Scientist: The target is a DUF1902 domain-containing protein from the Burkholderia cepacia complex.

Target sequence: MGHDRASLVKVTIKREDGMLFAKSADLEGLFVCAATNEQLSKRLMQAIAKLASFTSGVEVRVDPVLEGGATASDRPIDKFIVHYAAA

Starting nanobody, numbered sequentially along the chain: EVQLVESGGGLVQPGGSLRLSCAASGRTSSTGYMGWYRQAPGKGRELVAGILLSGGNTGYADSVKGRFTISRDNAKNTLYLQMNSLRPEDTAVYYCAFLDFGSGDDDGLSIIYWGQGTLVTVSS

The two are predicted to dock like this:
Amino acid sequence: MGHDRASLVKVTIKREDGMLFAKSADLEGLFVCAATNEQLSKRLMQAIAKLASFTSGVEVRVDPVLEGGATASDRPIDKFIVHYAAA
Amino acid sequence: EVQLVESGGGLVQPGGSLRLSCAASGRTSSTGYMGWYRQAPGKGRELVAGILLSGGNTGYADSVKGRFTISRDNAKNTLYLQMNSLRPEDTAVYYCAFLDFGSGDDDGLSIIYWGQGTLVTVSS
Repeated sequence: MGHDRASLVKVTIKREDGMLFAKSADLEGLFVCAATNEQLSKRLMQAIAKLASFTSGVEVRVDPVLEGGATASDRPIDKFIVHYAAA
Repeated sequence: EVQLVESGGGLVQPGGSLRLSCAASGRTSSTGYMGWYRQAPGKGRELVAGILLSGGNTGYADSVKGRFTISRDNAKNTLYLQMNSLRPEDTAVYYCAFLDFGSGDDDGLSIIYWGQGTLVTVSS
């Protein structure tokens, strides 16, 4: 049956003075800031894709881990699935 | 090794409902993420709903919130997607996926398993 390679990237988010700052032990060098949860999530997906693609040498797709039910729209997304293309 | 088999797709009128099933077999773990992805013709595969196995937390893409419900029957090792109020833009092949956090390997990457997909067509 079919399978691909993937990784889980967990992000630590701090809120300070109205700004959100994000880094990850799973992806060295990741550092992102933003003013809102929505902006942070967009910037994180872009940054994770760029850094993971550069490090691995293949194209990647990044999806957020969807959690928090139908009503949790204000929580920052802090887990991402990185899908690696076959080389 | 994990095998996933989807079922429940078909042709349905706009506003109708379908329930998709994904039977998982083989060696599964209590840690991971299961989800439903869909791929419309000429488009990339997108995650529409997911569930974290360790806590049972569920989540949905904005395009399906309030219409789709993901659930899991632990006894049967089966993932479900209840799709209500279907629209033509929901037409796609729906794939079950299992990201096994416990499938560590030499390079630190995990394995994500895919089913073969089940076609959902929403058309009048």

Colleague: All the structures and binding effects we discuss are predicted by computer, not measured in a laboratory.

Scientist: The first mutant puts lysine in place of the binder's Leu109, a CDR3 residue resting against target Arg5 and Tyr84. What happens?

Colleague: Predicted affinity falls, and the starting design remains the baseline. No reliable bound structure emerges, so the cause is unclear.

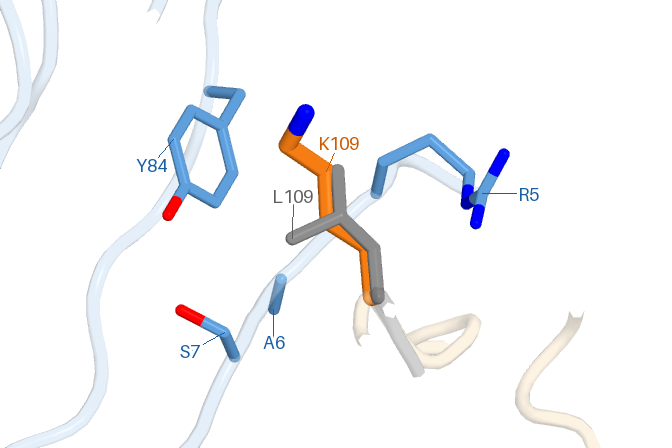
Lysine in place of binder Leu109, with the old side chain gray, the new one orange, and target residues including Arg5 and Tyr84 blue. In every panel, a dashed line is a polar contact in that particular model; the text counts only contacts that most of the models share.

Scientist: What about threonine in place of Tyr33, aspartate in place of Leu52 and methionine in place of Ser110? Tyr33 touches target Val65 and Ile81 and hydrogen-bonds to the Leu66 backbone. Leu52 meets target Glu67, and Ser110 pairs backbones with target Ala6.

Colleague: Predicted affinity falls sharply, leaving the binding mode uncertain. Losing the ring or bringing an acid near Glu67 could each contribute.

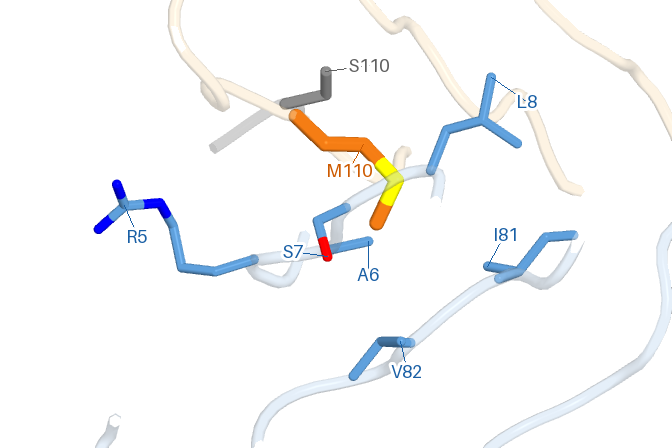
Methionine in place of binder Ser110, overlaid on the earlier pose near target Ala6, Leu8 and Ile81.

Scientist: Take isoleucine in place of Asn57, which grazes target Glu67 and Gly68, and tryptophan in place of Phe101, which contacts target Leu8.

Colleague: That brings a large fall in predicted affinity. Without a dependable model of the complex, I can't say which edit is responsible.

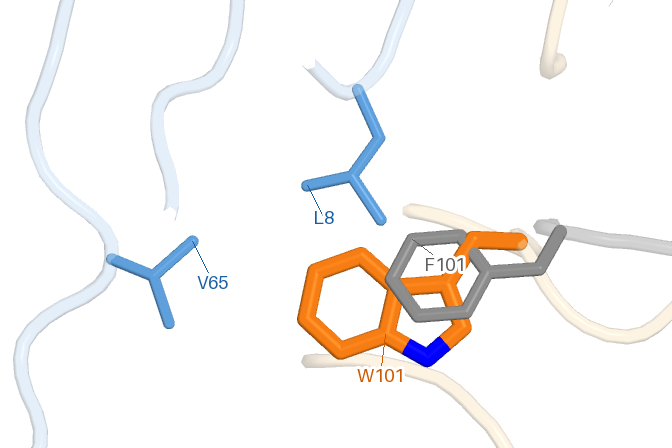
Tryptophan in place of binder Phe101, with target Leu8 and Val65.

Scientist: Suppose we have asparagine in place of Gly55, tyrosine in place of Thr58 and asparagine in place of Ser110. Gly55 has no regular partner, while Thr58 makes backbone hydrogen bonds with target Gly68 and Gly69, and Ser110 with target Ala6.

Colleague: Predicted affinity rises sharply, and all three edits enter the baseline. The backbone bonds persist, and Asn55 still has no lasting contact. Tyr58 now lies against target Gly69 and Ala70. Nearby, binder Asn57 hydrogen-bonds to target Glu67, binder Gly59 pairs backbones with target Leu66, and binder Tyr60 meets target Gly69. Small residues leave a loop's backbone exposed, which may suit a flat aromatic ring, though no single edit can take the credit.

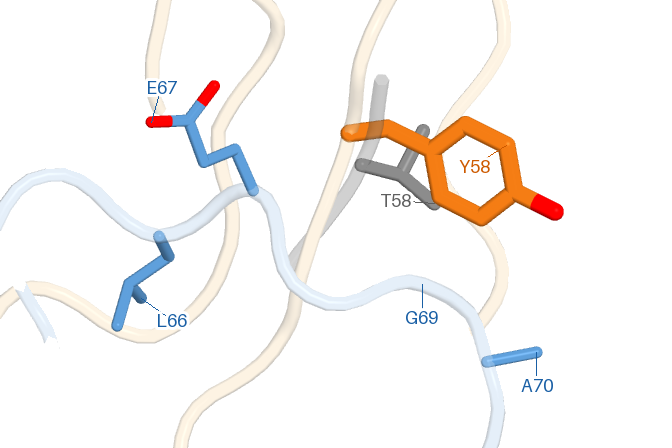
Tyrosine in place of binder Thr58, with target Leu66, Glu67, Gly69 and Ala70.

Scientist: How about alanine in place of Tyr33, glutamate in place of Asp107 and aspartate in place of Asn110? Tyr33 covers target Val65 and Ile81, Asp107 forms a salt bridge with target Arg5, and Asn110 bonds to target Ala6.

Colleague: Predicted affinity falls steeply, with no trustworthy pose. The other two edits roughly preserve charge or shape, so I suspect the loss of the tyrosine's ring and hydroxyl.

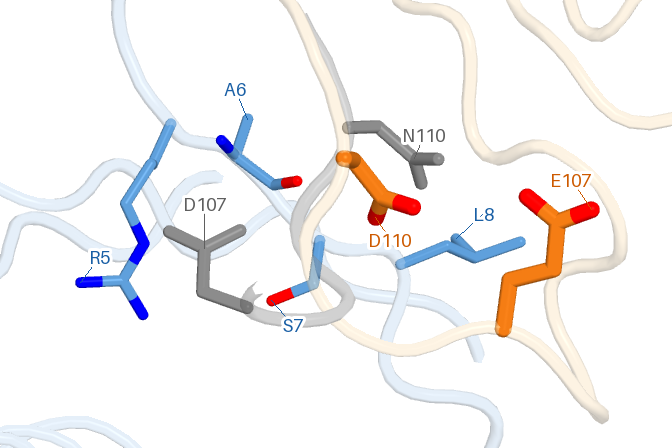
Aspartate in place of binder Asn110 and glutamate in place of Asp107, with target Arg5 through Leu8.

Scientist: And histidine in place of Asn110 alone, where the backbone pairs with target Ala6?

Colleague: Here predicted affinity falls. The backbone bond survives and contacts appear with target Ala6, Leu8 and Lys79, but binder Tyr58 and Tyr60 lose packing on the target's glycine-rich loop. The larger side chain may shift how the whole binder sits.

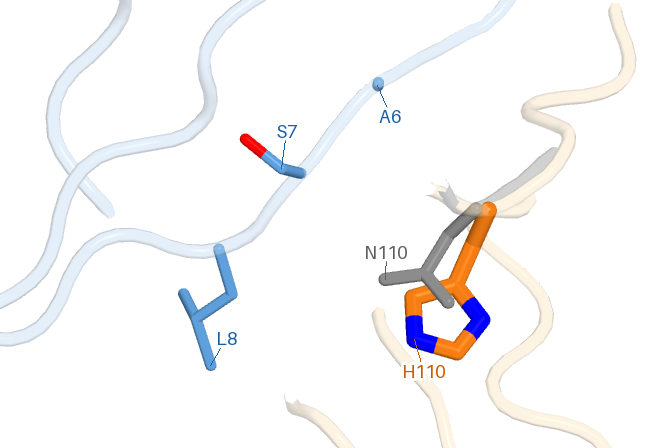
Histidine in place of binder Asn110, with target Ala6, Ser7 and Leu8.

Scientist: This mutant has tryptophan in place of Tyr58, which lies on target Gly69 and Ala70, and phenylalanine in place of Tyr113, which touches target His3.

Colleague: Its predicted affinity falls. Trp58 keeps only the backbone bond to target Gly68, Phe113 has no consistent contact, and binder Trp114 loses its backbone bond to target Gly2. Being aromatic is apparently not enough at one or both positions.

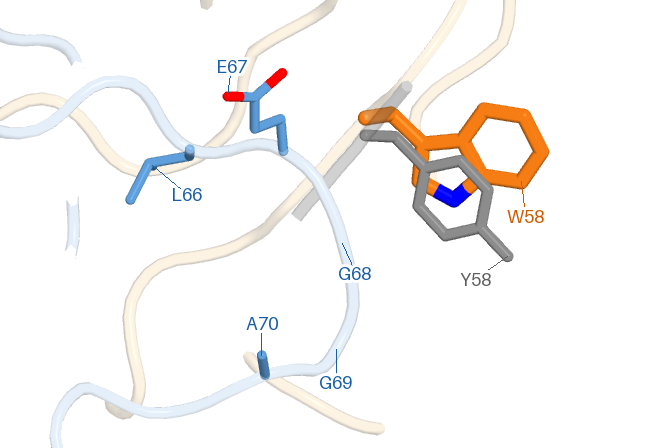
Tryptophan in place of binder Tyr58, with target Leu66 through Ala70.

Scientist: What does asparagine in place of Ile112 do? The isoleucine pairs backbones with target Asp4 and leans on both Asp4 and Ala6.

Colleague: Predicted affinity rises, making this the baseline. Asn112 keeps the backbone bond and packing with Asp4 and adds another hydrogen bond to it. Binder Leu99 picks up target Ala6, although binder Tyr37 loses a bond to target Asp63 and Trp114 leaves target His83. An amide, able to donate hydrogen bonds, probably suits the acidic neighbour better than a hydrocarbon does.

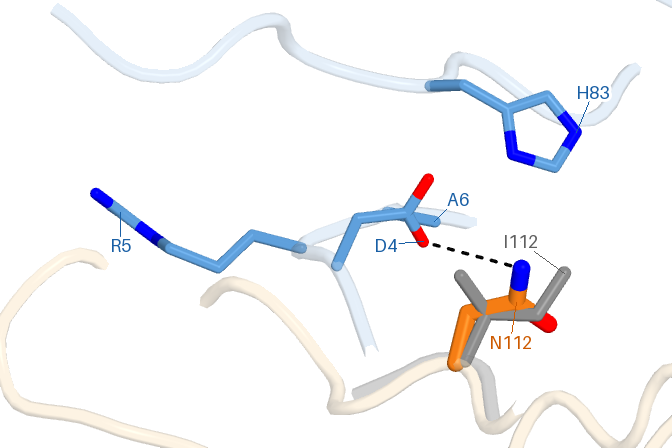
Asparagine in place of binder Ile112, with target Asp4, Ala6 and His83.

Scientist: Consider lysine in place of Tyr33, whose ring spans target Val65 and Ile81 while it bonds to the Leu66 backbone.

Colleague: With that single edit, predicted affinity falls sharply and no clear pose remains. A flexible, charged chain is probably a poor substitute for a ring that covers hydrophobic residues and holds a hydroxyl in position.

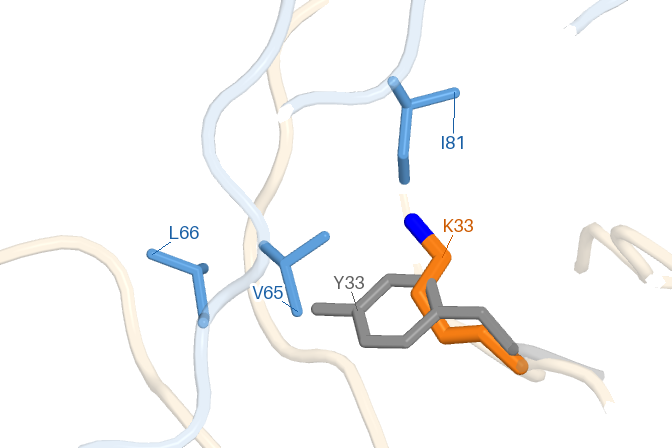
Lysine in place of binder Tyr33, overlaid on the earlier pose with target Val65, Leu66 and Ile81.

Scientist: What of threonine in place of Asp105, a salt-bridge partner of target Arg5, with asparagine in place of Tyr113, beside target His3?

Colleague: The fall in predicted affinity is large. The new contacts are uncertain, but removing a charge pair and a ring together plausibly loosens the hold on the target's N-terminal strand.

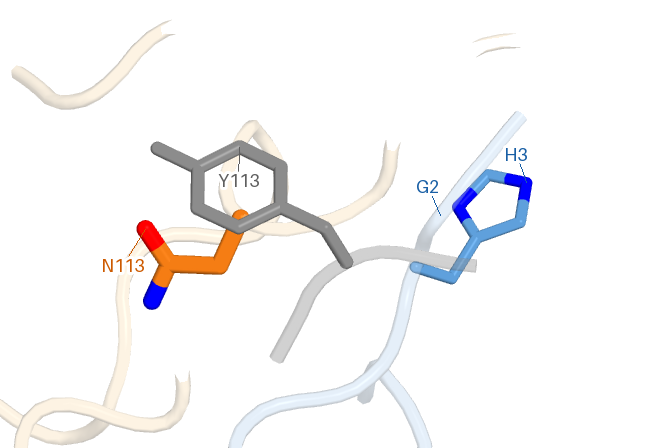
Asparagine in place of binder Tyr113, with target Gly2 and His3.

Scientist: Now aspartate in place of Tyr58, over target Gly69 and Ala70, and tryptophan in place of Phe101, against target Leu8.

Colleague: Predicted affinity falls a long way. Trp101 still reaches Leu8, and Asp58 keeps the backbone bonds, but neither it nor binder Tyr60 covers the loop. Binder Asn57 also loses its bond to target Glu67. Lost loop packing seems a likely cause, though the tryptophan may contribute.

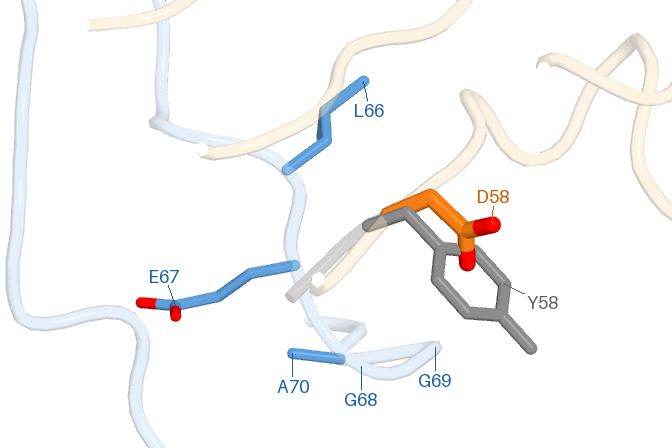
Aspartate in place of binder Tyr58, with target Leu66 through Ala70.

Scientist: Take leucine in place of Tyr33, tyrosine in place of Asn110 and threonine in place of Tyr113. On the target, the old residues meet the Val65 and Ile81 patch, Ala6 and His3, respectively.

Colleague: Predicted affinity falls heavily, and the binder cannot be placed reliably. Leucine is hydrophobic but cannot supply tyrosine's hydrogen bond to target Leu66, which may be part of the cost.

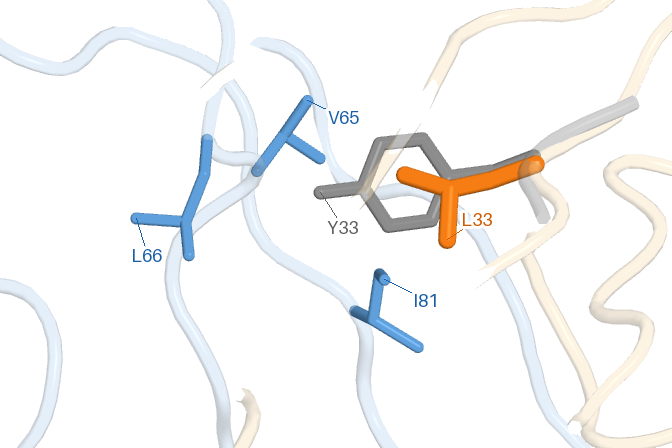
Leucine in place of binder Tyr33, overlaid on the earlier pose with target Val65, Leu66 and Ile81.

Scientist: And leucine in place of Tyr33 with serine in place of Leu99? Both old residues touch target Ile81, and Leu99 also meets target Ala6.

Colleague: Predicted affinity falls far below the baseline, without a convincing pose. Shrinking both side chains presumably strips hydrophobic cover from Ile81.

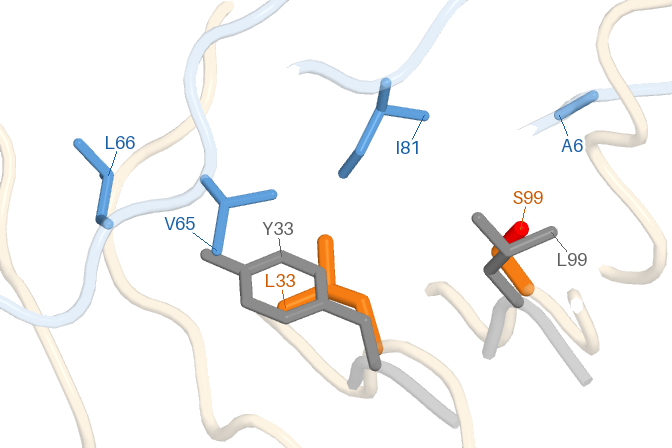
Leucine in place of binder Tyr33 and serine in place of Leu99, overlaid on the earlier pose with target Ala6, Val65 and Ile81.

Scientist: What follows from threonine in place of Tyr58, on target Gly69 and Ala70, plus phenylalanine in place of Ile111, on target His3?

Colleague: A fall in predicted affinity. Phe111 reaches target Arg5 as well as His3, but Thr58 retains only its backbone bond to target Gly68. Binder Asn57 and Tyr60 lose loop contacts too, suggesting that Tyr58 helps seat its neighbours.

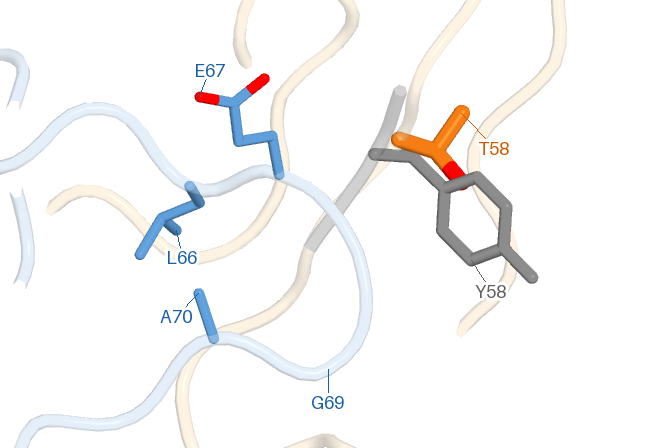
Threonine in place of binder Tyr58, with target Leu66, Glu67, Gly69 and Ala70.

Scientist: This mutant has tyrosine in place of Asn57, valine in place of Tyr58 and asparagine in place of Gly59. The originals hydrogen-bond along the target loop, from Leu66 to Gly69.

Colleague: Predicted affinity falls steeply, and the bound arrangement is unresolved. Changing three adjacent residues, one a flexible glycine, may disrupt the backbone pairing.

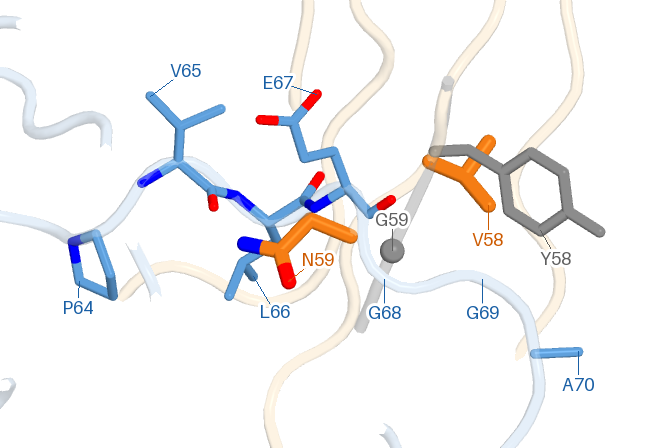
Valine in place of binder Tyr58 and asparagine in place of Gly59, overlaid on the earlier pose with target Pro64 through Ala70.

Scientist: How about methionine in place of Leu52, now just brushing target Glu67, and lysine in place of Leu109, against target Arg5 and Tyr84?

Colleague: Predicted affinity rises, and both edits join the baseline. Lys109 preserves that packing, probably through its long hydrocarbon stem, and adds a backbone hydrogen bond with Arg5. Met52 only skims target Val65, Glu67 and Lys79. Binder Trp114 regains target His83, while Asn57 lets go of target Glu67. The same lysine alone lowers predicted affinity in the starting design, so the difference presumably involves Met52 or the edits adopted since.

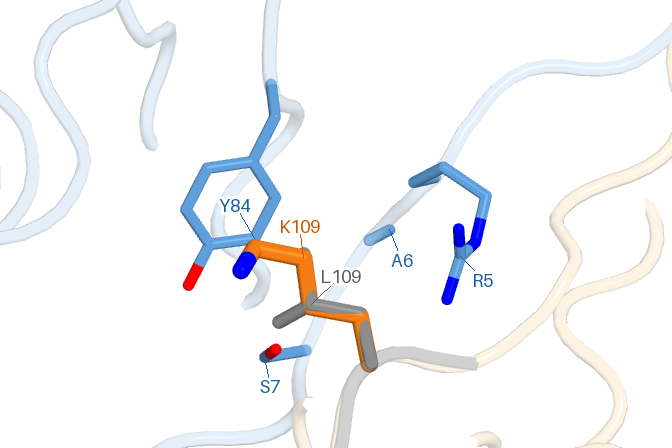
Lysine in place of binder Leu109, with target Arg5, Ala6, Ser7 and Tyr84.

Scientist: Consider serine in place of Asp106, which has no stable partner, and phenylalanine in place of Ile111, which touches target His3.

Colleague: For that pair, predicted affinity falls. Phe111 stays on His3, but binder Trp114 loses it, even as Asn112 gains contacts with target Ala6 and His83. The new ring may disturb nearby packing.

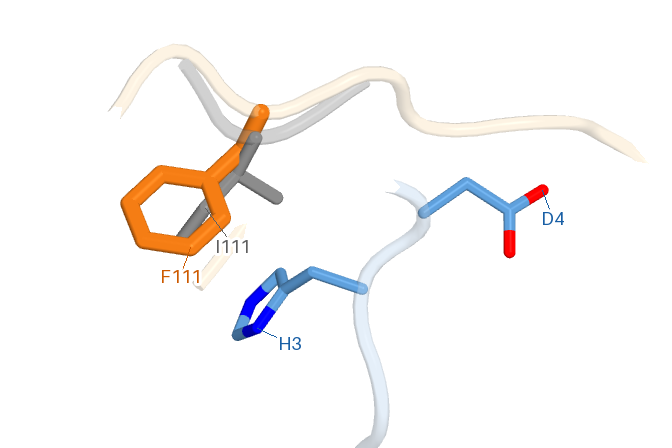
Phenylalanine in place of binder Ile111, with target His3 and Asp4.

Scientist: What about phenylalanine in place of Ile111 by itself, at that same His3 contact?

Colleague: Predicted affinity falls, so this edit has a cost of its own. Phe111 touches target His3 and Arg5, and some contacts appear elsewhere, but binder Trp114 loses packing on target His3 and Asp4, and Leu99 on target Ala6. The more compact isoleucine probably lets its neighbours fit better.

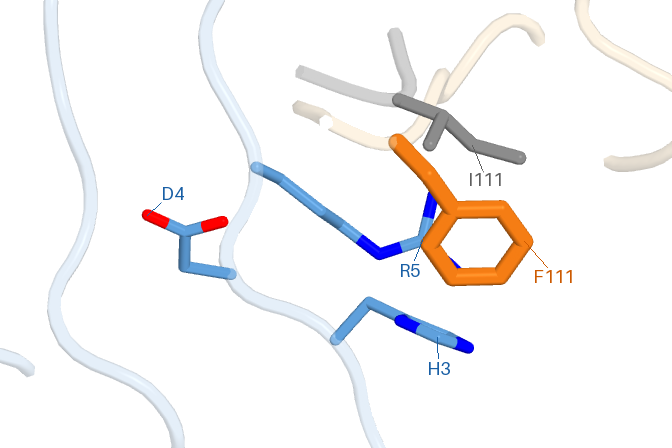
Phenylalanine in place of binder Ile111, with target His3, Asp4 and Arg5.

Scientist: And isoleucine in place of Thr28, alanine in place of Ser103 and phenylalanine in place of Ile111? Only Ile111 has a steady target contact, with His3.

Colleague: Again predicted affinity falls. Phe111 keeps His3, while Ile28 and Ala103 make no lasting contact. Despite gains elsewhere, binder Asp105 loses its salt bridge to target Arg5, and Trp114 its backbone bond to target Gly2. The added edits seem unable to offset the phenylalanine.

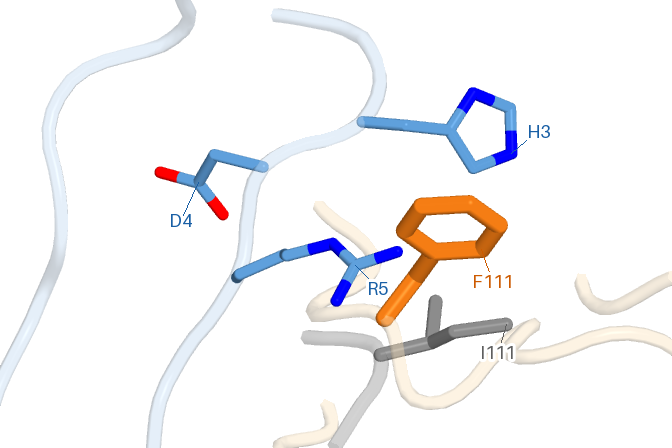
Phenylalanine in place of binder Ile111, beside target His3, Asp4 and Arg5.

Scientist: Which design comes out best overall?

Colleague: The one carrying Met52, Asn55, Tyr58, Lys109, Asn110 and Asn112. Its predicted affinity is far above the starting design's, and its interface is modelled with confidence.

Final sequence: EVQLVESGGGLVQPGGSLRLSCAASGRTSSTGYMGWYRQAPGKGRELVAGIMLSNGNYGYADSVKGRFTISRDNAKNTLYLQMNSLRPEDTAVYYCAFLDFGSGDDDGKNINYWGQGTLVTVSS

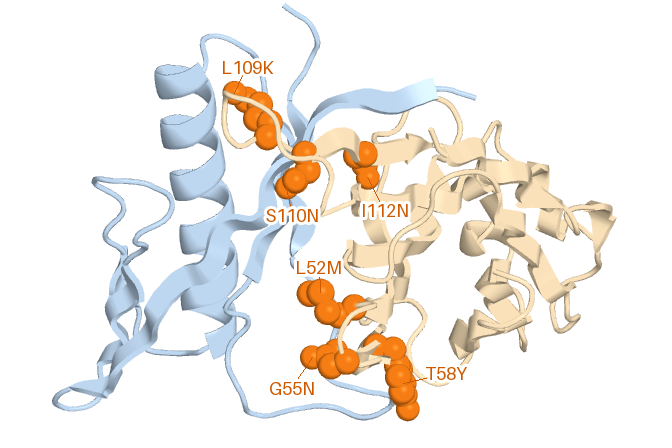
The final complex, with the target pale blue, the binder pale orange and side chains that differ from the start as orange spheres.

Scientist: So what does this target want from a binder?

Colleague: The predictions favor a hold on three areas. Along the target's N-terminal strand, binder Asn110, Asn112 and Trp114 pair backbones with Ala6, Asp4 and Gly2. Small amides are preferred at 110 and 112, the latter adding a hydrogen bond to target Asp4. Binder Asp105 offers target Arg5 an opposite charge, while Ile111 and Tyr113 lie against target His3. Lysine fits at binder position 109, though only alongside other edits.

On the target's hydrophobic surface, the predictions favor binder Tyr33 over Val65 and Ile81, supported by Leu99, with Phe101 against target Leu8. At the target loop from Leu66 to Ala70, they favor backbone pairing through binder Tyr58 and Gly59, with the rings of Tyr58 and Tyr60 covering the small residues.

They argue against replacing Tyr33 or Tyr58, and against histidine at 110 or phenylalanine at 111. Mutants altering Phe101 or Tyr113 also fare poorly, though those edits never appear alone. A new contact is no guarantee of higher predicted affinity when established ones are lost elsewhere.